# Shaping a nanobody interface against a RelE/StbE toxin

The target is a RelE/StbE family mRNA interferase toxin from a type II toxin-antitoxin system of Candidatus Beckwithbacteria: MTGKTVKIEFSSAFSRHLKKLNPQIRKKLPALMVIFSGDPFHRRLKTHKLTGKLKDKYTFSLAPNLRIVFTFIDNNQTALFIDIGAHNQVYR

The starting binder is a 116-residue nanobody (VHH): QLQLVESGGGLVQAGGSMRLSCAASGSISGYAMGWHRQAPGKQRELVAAIVIGLAVYDDSVKGRFTISRDNTKNTVYLQMNSLKVEDTAVYYCARGTSIDGSESYWGQGTQVTVSS

This is the structural model for those sequences.
């Protein structure tokens, strides 16, 4: 993926997970969202594509051992955030 | 082709308030929008950015400035309170922060002058 600006949308599941996050971790999200919207593959995000059952999905790092799962829609113009999970829950 | 037009700047006394507006010629929904400023002899710096209602601020303006957006009007706002002489700058609205710059759009700027 080239360094291309994208629109972001939250699934309802993602929004529910976000409300349950540790406040200290939740405070990190706005800055990461600005970076992500400018380039979803910016090196600070450590974005990578998932394999197996989660093919066509990606993750990026929110905190140590905590990742956001997203997918591209609308011809890769929009990133849909779908889940937040620990590294071992996101299955490669 | 997206055009951004800032308004609301001008002269204001220190301690005063001012609200900047940025009207976009197209949809801003879902995109990061930002306010940057450039004082004479300095580099342009990010003041505030907003994505889906989540905002980030430069430390020098936290607690004094508030960025907001109205997607139905394709407009971004910067509410500036407790203004200081150091806030004097040309303020620019921007969409996008792409690393290669190809998807970044900038307005023409609006002057904010804070007098003591």

The site combines the target's strand residues K7, I8 and F10 with a helical surface that includes L29, P30, M33 and V34. The nanobody's CDR1 loop meets the strand, while CDR2 lies against nonpolar side chains from both strand and helix.

Numbering is sequential along each chain, with no antibody scheme applied. All mutations are in the binder, and each variant is compared with the baseline, the best design so far. Every structure and outcome here is computed, and none has been measured.

## The strand and the flanking loops

Variant 1. How is predicted binding affected by I52T, G96H and T97S?

Result: Very negatively. In the baseline, binder I52 rests against target I8 and F10, whereas binder G96 and T97 only graze the surface. The variant has no reliable pose, but a smaller, polar threonine plausibly suits that nonpolar patch poorly.

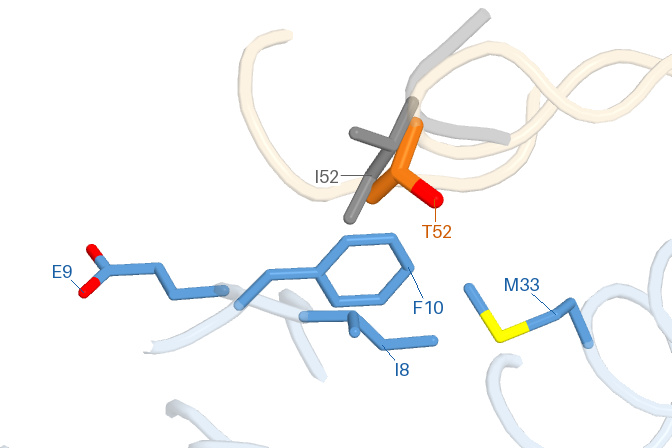
I52T is overlaid on the baseline pose, with the old side chain gray, the new one orange, and target I8, E9, F10 and M33 blue. Here and below, any dashes link polar atoms that lie close in one sampled model; the description keeps to bonds found in a majority of the models.

Variant 2. Classify the effect of G96S and S98Y on predicted affinity: enhancing, neutral or detrimental?

Result: Strongly detrimental, with no dependable placement of the binder. Its original G96 and S98 merely brush target T5 and G38, respectively. Added bulk may crowd CDR3, but such faint contacts do not explain so large a loss.

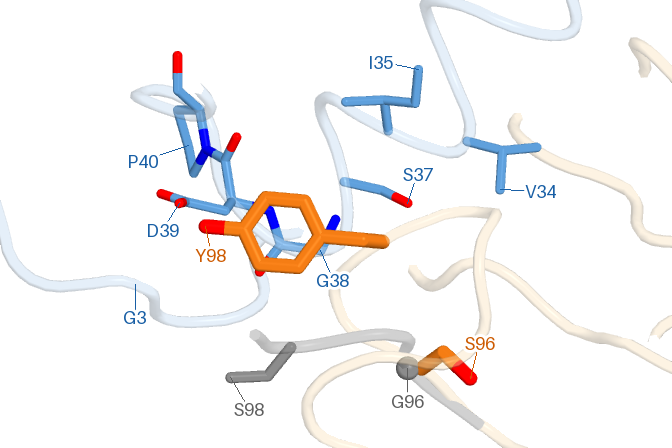
S98Y and G96S are overlaid on the baseline pose near target V34, I35, S37 and G38.

Variant 3. Would G30E, L54I and A55H be a step backward for this binder?

Result: Yes, predicted binding worsens sharply. Binder G30 originally forms a backbone-to-backbone hydrogen bond with target I8, and binder L54 nestles among target F10, L29, P30 and M33. The new arrangement is uncertain. Glutamate could disturb the backbone pairing, or isoleucine's earlier branching could spoil the fit.

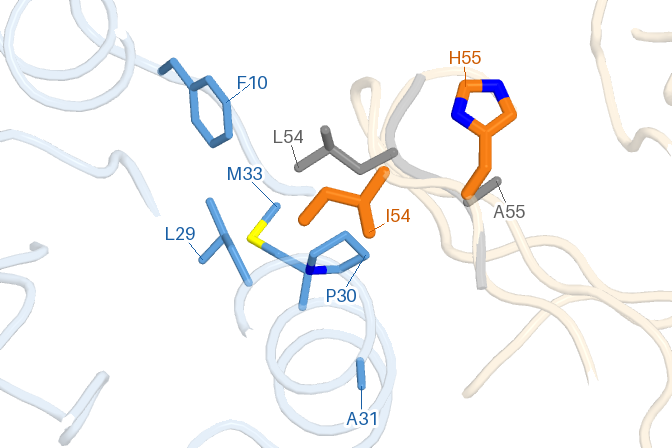
L54I and A55H are superimposed on the baseline pose beside target F10, L29, P30 and M33.

Variant 4. For G30Y, I99H and E103H, in which direction does modelled binding move, if any?

Result: Steeply downward, leaving no trustworthy pose. Binder I99 and E103 have little contact to lose, so suspicion falls on G30Y. A ring may not fit where the binder's backbone approaches target I8.

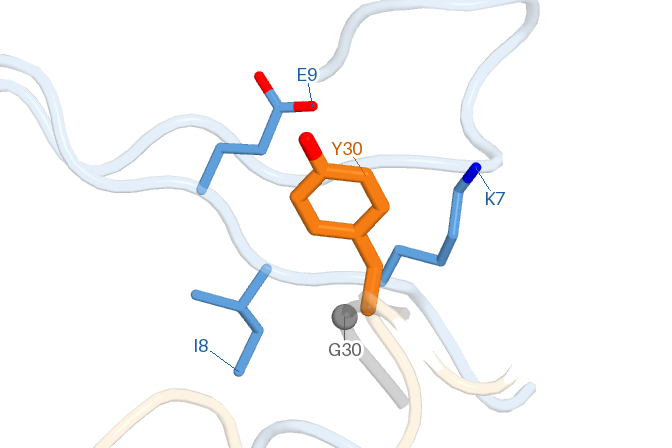
G30Y is laid onto the baseline pose beside target K7, I8 and E9.

Variant 5. A quick check on G30A, Y31N and A55G: predicted gain, loss or wash?

Result: A large loss, and the binder's position becomes unclear. Its Y31 lies against target V6 and K7 in the baseline, a surface that asparagine probably covers less well. Alanine may also hinder the neighbouring backbone hydrogen bond.

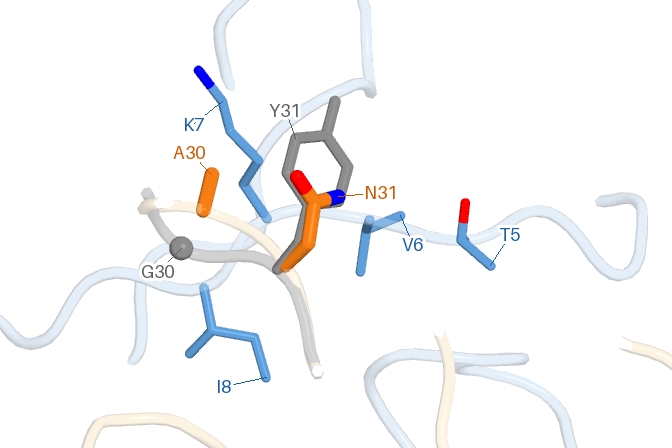
Y31N and G30A are overlaid on the baseline pose along target T5, V6, K7 and I8.

## The nonpolar patch between strand and helices

Variant 6. Would you expect L54F, G96I and I99G to destabilise the complex?

Result: No, the complex is predicted to be stabilised, and all three mutations enter the baseline. Binder F54 keeps leucine's contacts with target F10, L29, P30 and M33 and also reaches L18. Binder V56 now settles against target P30.

In CDR3, I96 still only skims target T5, and G99 comes lightly against target V34 and I35. Fuller packing by the aromatic ring is the likeliest explanation, although the variant does not isolate it.

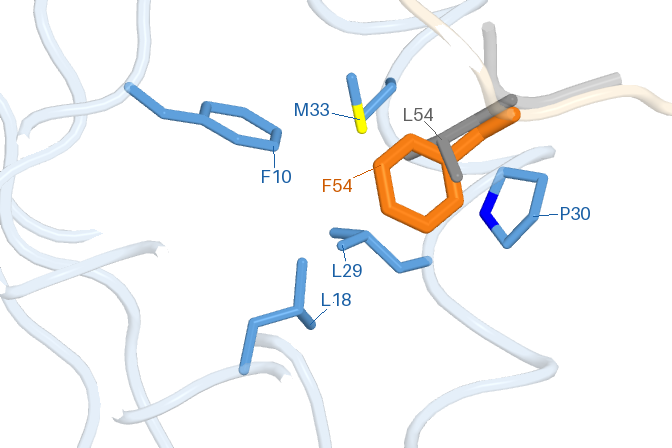
L54F is shown among target F10, L18, L29, P30 and M33.

Variant 7. How do G53E and A55L affect computed binding?

Result: Positively, and both are carried forward. Binder E53 lightly meets target F10 and L18, where glycine has no consistent contact. Binder L55 grazes target P30 just as alanine does, and binder I52 loses a contact with target M33. These small shifts do not clearly explain the gain.

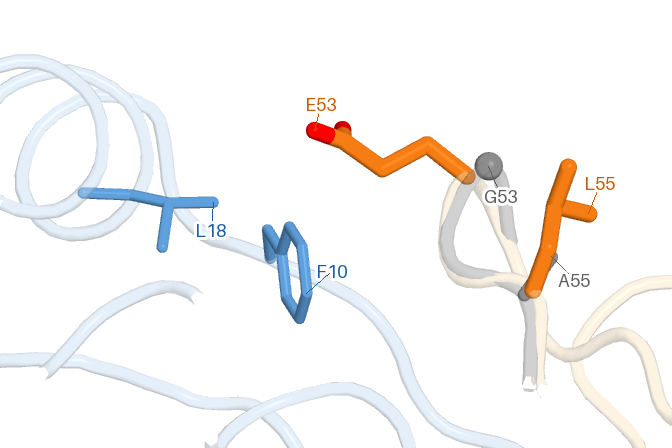
G53E and A55L appear with target F10 and L18.

Variant 8. Is the modelled effect of A32M, I52V and E53F on affinity enhancing, neutral or detrimental?

Result: Severely detrimental. In the baseline, the backbone of binder A32 hydrogen-bonds to target S37, and methionine may crowd that close approach. Valine would also offer target I8 and F10 less surface than isoleucine does. Without a reliable pose, neither idea can be checked, and E53F may contribute.

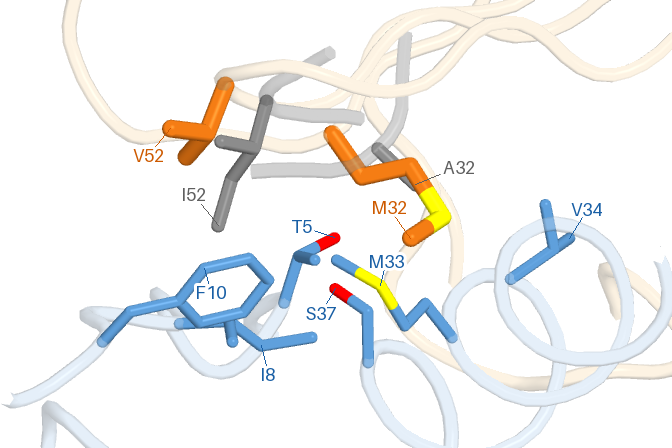
I52V and A32M are shown with target I8, F10, M33, V34 and S37.

Variant 9. Would E53R and L55Y set this binder back?

Result: Yes, predicted binding is far weaker and no convincing pose emerges. Binder E53 and L55 make only glancing contacts in the baseline. Reversing the charge may be unfavourable near a basic target residue such as R26, or tyrosine may be too bulky beside target P30.

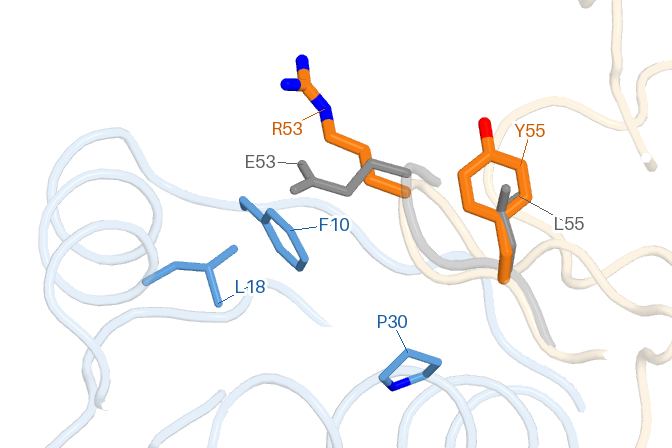
E53R and L55Y are superimposed on the baseline pose near target F10, L18 and P30.

Variant 10. For F54W and V56F, what is the direction of any predicted change in binding?

Result: Sharply downward, with the new contacts unresolved. Binder F54 already spans the patch from target L18 to M33, and binder V56 sits against target P30. Enlarging both plausibly exceeds the available room, even though the side chains remain hydrophobic.

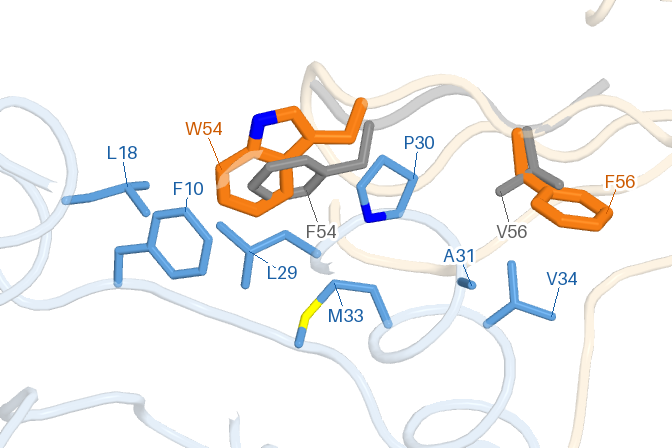
F54W and V56F appear among target F10, L18, L29, P30, M33 and V34.

## CDR1 and its neighbours

Variant 11. A quick check on Y31I and A49M: gain, loss or wash in the prediction?

Result: A heavy loss, without a credible pose. Binder Y31 covers target T5, V6 and K7 in this baseline, and isoleucine probably cannot replace its broad, flat ring. Binder A49 only brushes target V34, but methionine could add crowding there.

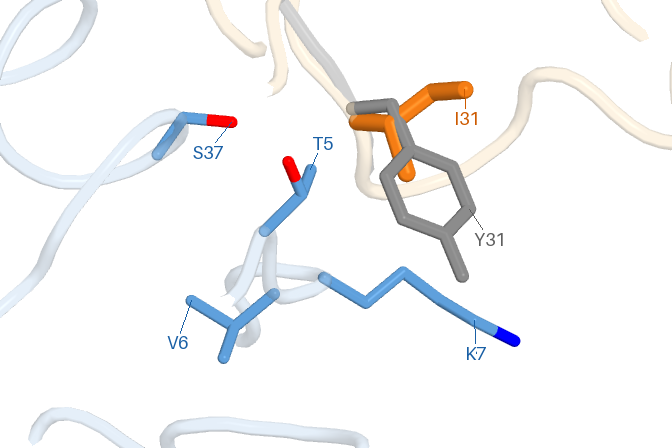
Y31I is laid onto the baseline pose beside target T5, V6, K7 and S37.

Variant 12. Would you expect A32M and L55V to make the complex less stable?

Result: Yes, it is predicted to be much less stable, and its geometry is uncertain. Binder L55 has little contact with target P30 to lose. A32M, shared with variant 8, again suggests limited room where the binder's backbone bonds to target S37, though it is never tested alone.

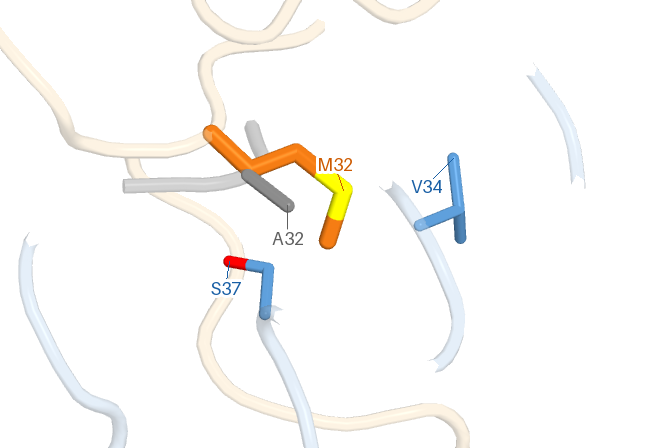
A32M is shown beside target V34 and S37.

Variant 13. How does predicted binding respond to S29R, Y31S and I52T?

Result: Very negatively, and the binder cannot be placed reliably. Its Y31 and I52 together cover target T5 through I8 and F10, so small polar replacements probably remove much of that packing. Binder S29 skims target K7, which might repel an arginine.

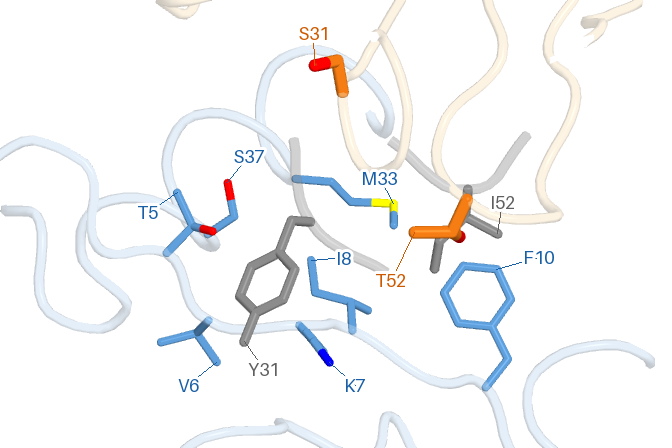
I52T and Y31S appear with target T5, V6, K7, I8 and F10.

Variant 14. Classify G30Y, Y31V and L55W by expected affinity: enhancing, neutral or detrimental?

Result: Highly detrimental, with no settled pose. The mutations add a ring at the binder's backbone link to target I8, remove the ring lying along target K7, and put tryptophan near target P30. Any could be responsible, although every variant that replaces binder G30 fares badly.

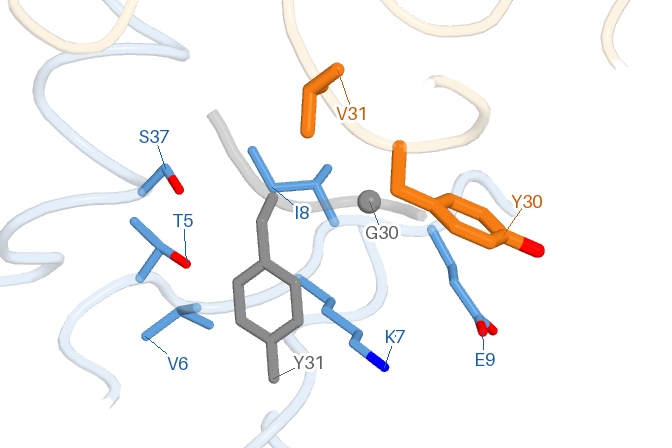
G30Y and Y31V are shown along target T5 through E9.

## The helical face and the rim

Variant 15. Would A32Y and G99F be a step backward?

Result: Yes, a long one in modelled binding. Binder A32 bonds through its backbone to target S37, and binder G99 just reaches target I35. Large rings at these positions could push the nanobody off the helix, but the pose is too uncertain to show it.

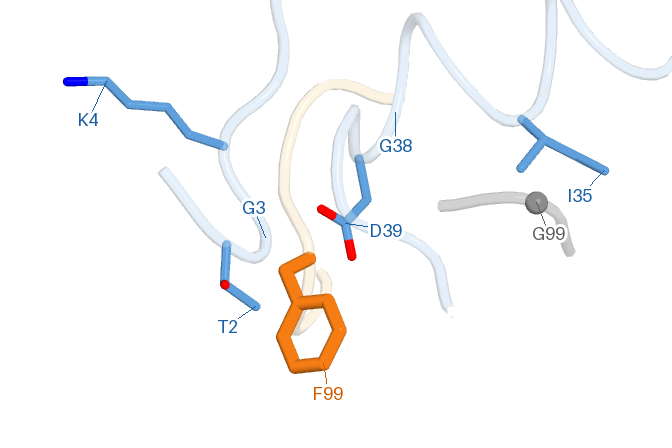
G99F is overlaid on the baseline pose near target K4, I35, G38 and D39.

Variant 16. For S29Q and F54V, which way does predicted binding go, if either?

Result: Far downward, leaving no dependable pose. Valine is probably too short to fill the space that binder F54 occupies among target F10, L18, L29, P30 and M33. Binder S29 has only marginal contact with target K7, making S29Q the weaker suspect.

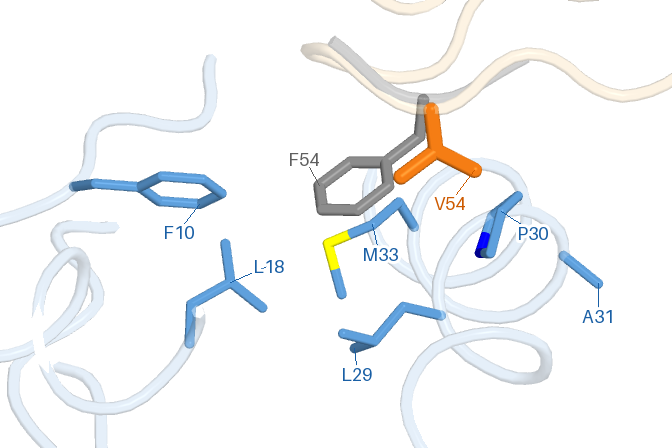
F54V is superimposed on the baseline pose among target F10, L18, L29, P30 and M33.

Variant 17. A quick check on L55T and V56Y: computed gain, loss or wash?

Result: A loss, though the binder keeps a defined pose. Its T55 grazes target P30 much as leucine does, while its Y56 only brushes the proline that valine sits firmly against. The larger side chain apparently packs less well here.

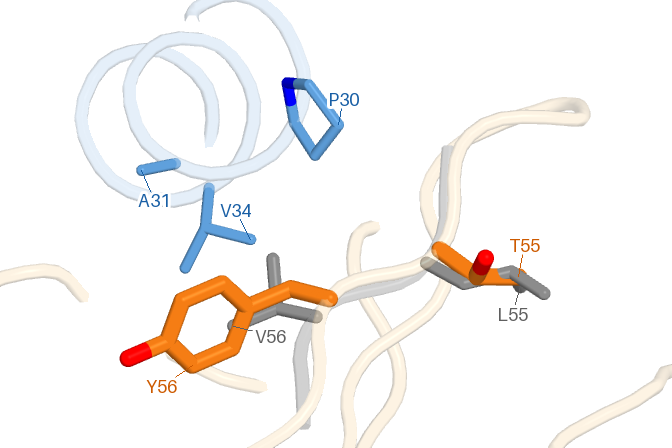
V56Y and L55T appear beside target P30, A31 and V34.

Variant 18. Would you expect S98G and E103A to destabilise the complex?

Result: No, the prediction is a more stable complex, and both mutations join the baseline. Binder G98 retains serine's light contact with target G38 and also skims target V34. Binder position 103 has no persistent contact before or after. Glycine may let CDR3 settle more comfortably, but the contacts leave the cause open.

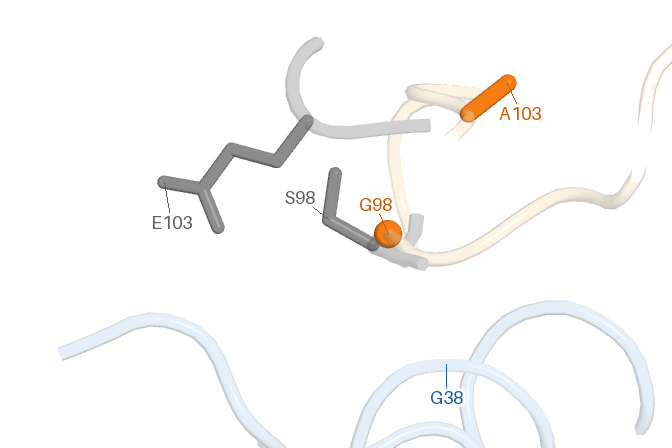
S98G and E103A are shown with target G38.

Variant 19. How is modelled binding affected by S29W, F54V and G99F?

Result: Very negatively, with no clear placement of the binder. As in variant 16, valine probably underfills the patch around target F10 and L18. New rings near target K7 and I35 may compound the problem.

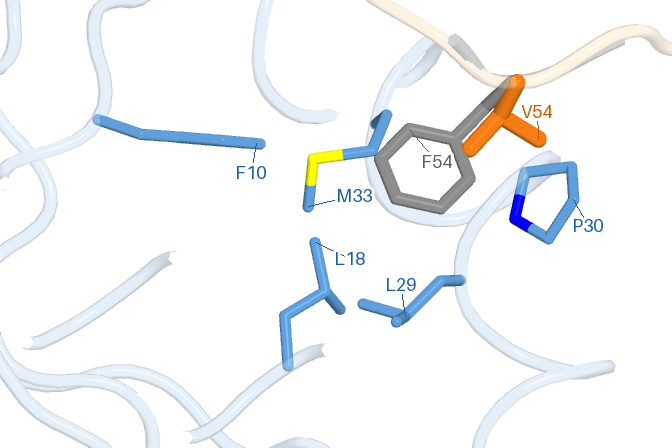
F54V is laid onto the baseline pose with target F10, L18, L29, P30 and M33.

## The whole interface

The best design is variant 18, which carries G53E, L54F, A55L, G96I, S98G, I99G and E103A: QLQLVESGGGLVQAGGSMRLSCAASGSISGYAMGWHRQAPGKQRELVAAIVIEFLVYDDSVKGRFTISRDNTKNTVYLQMNSLKVEDTAVYYCARITGGDGSASYWGQGTQVTVSS

It is predicted to bind far better than the starting nanobody, and its interface is modelled with confidence. In this model, binder E53 forms a salt bridge with target R26.

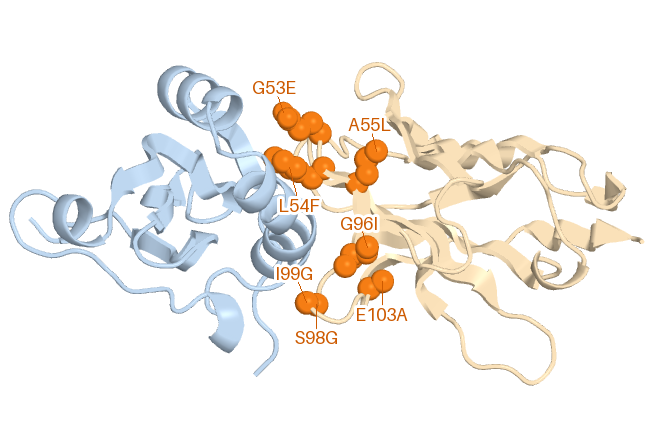
The final complex shows the target in pale blue and the binder in pale orange, with side chains that differ from the start as orange spheres.

Along the target's strand, the predictions favour a close backbone approach flanked by packing side chains. Binder G30 hydrogen-bonds to target I8, the aromatic binder Y31 covers target T5 to K7, and the nonpolar binder I52 meets target I8 and F10. A small alanine at binder position 32 accompanies the backbone bond to target S37.

Across the helical face, they favour hydrophobic side chains of the right size. Binder F54 is central, supported by binder V51 against target M33 and V34 and binder V56 against target P30. An acidic residue at binder position 53 complements target R26, and glycines at binder positions 98 and 99 appear to suit the rim.

Because the mutations come in groups, warnings about single positions remain inferences. The predictions argue against replacing binder G30, shrinking Y31, I52 or F54, reversing the charge of E53, enlarging F54 to tryptophan, or adding bulk at binder positions 32, 56, 98 and 99.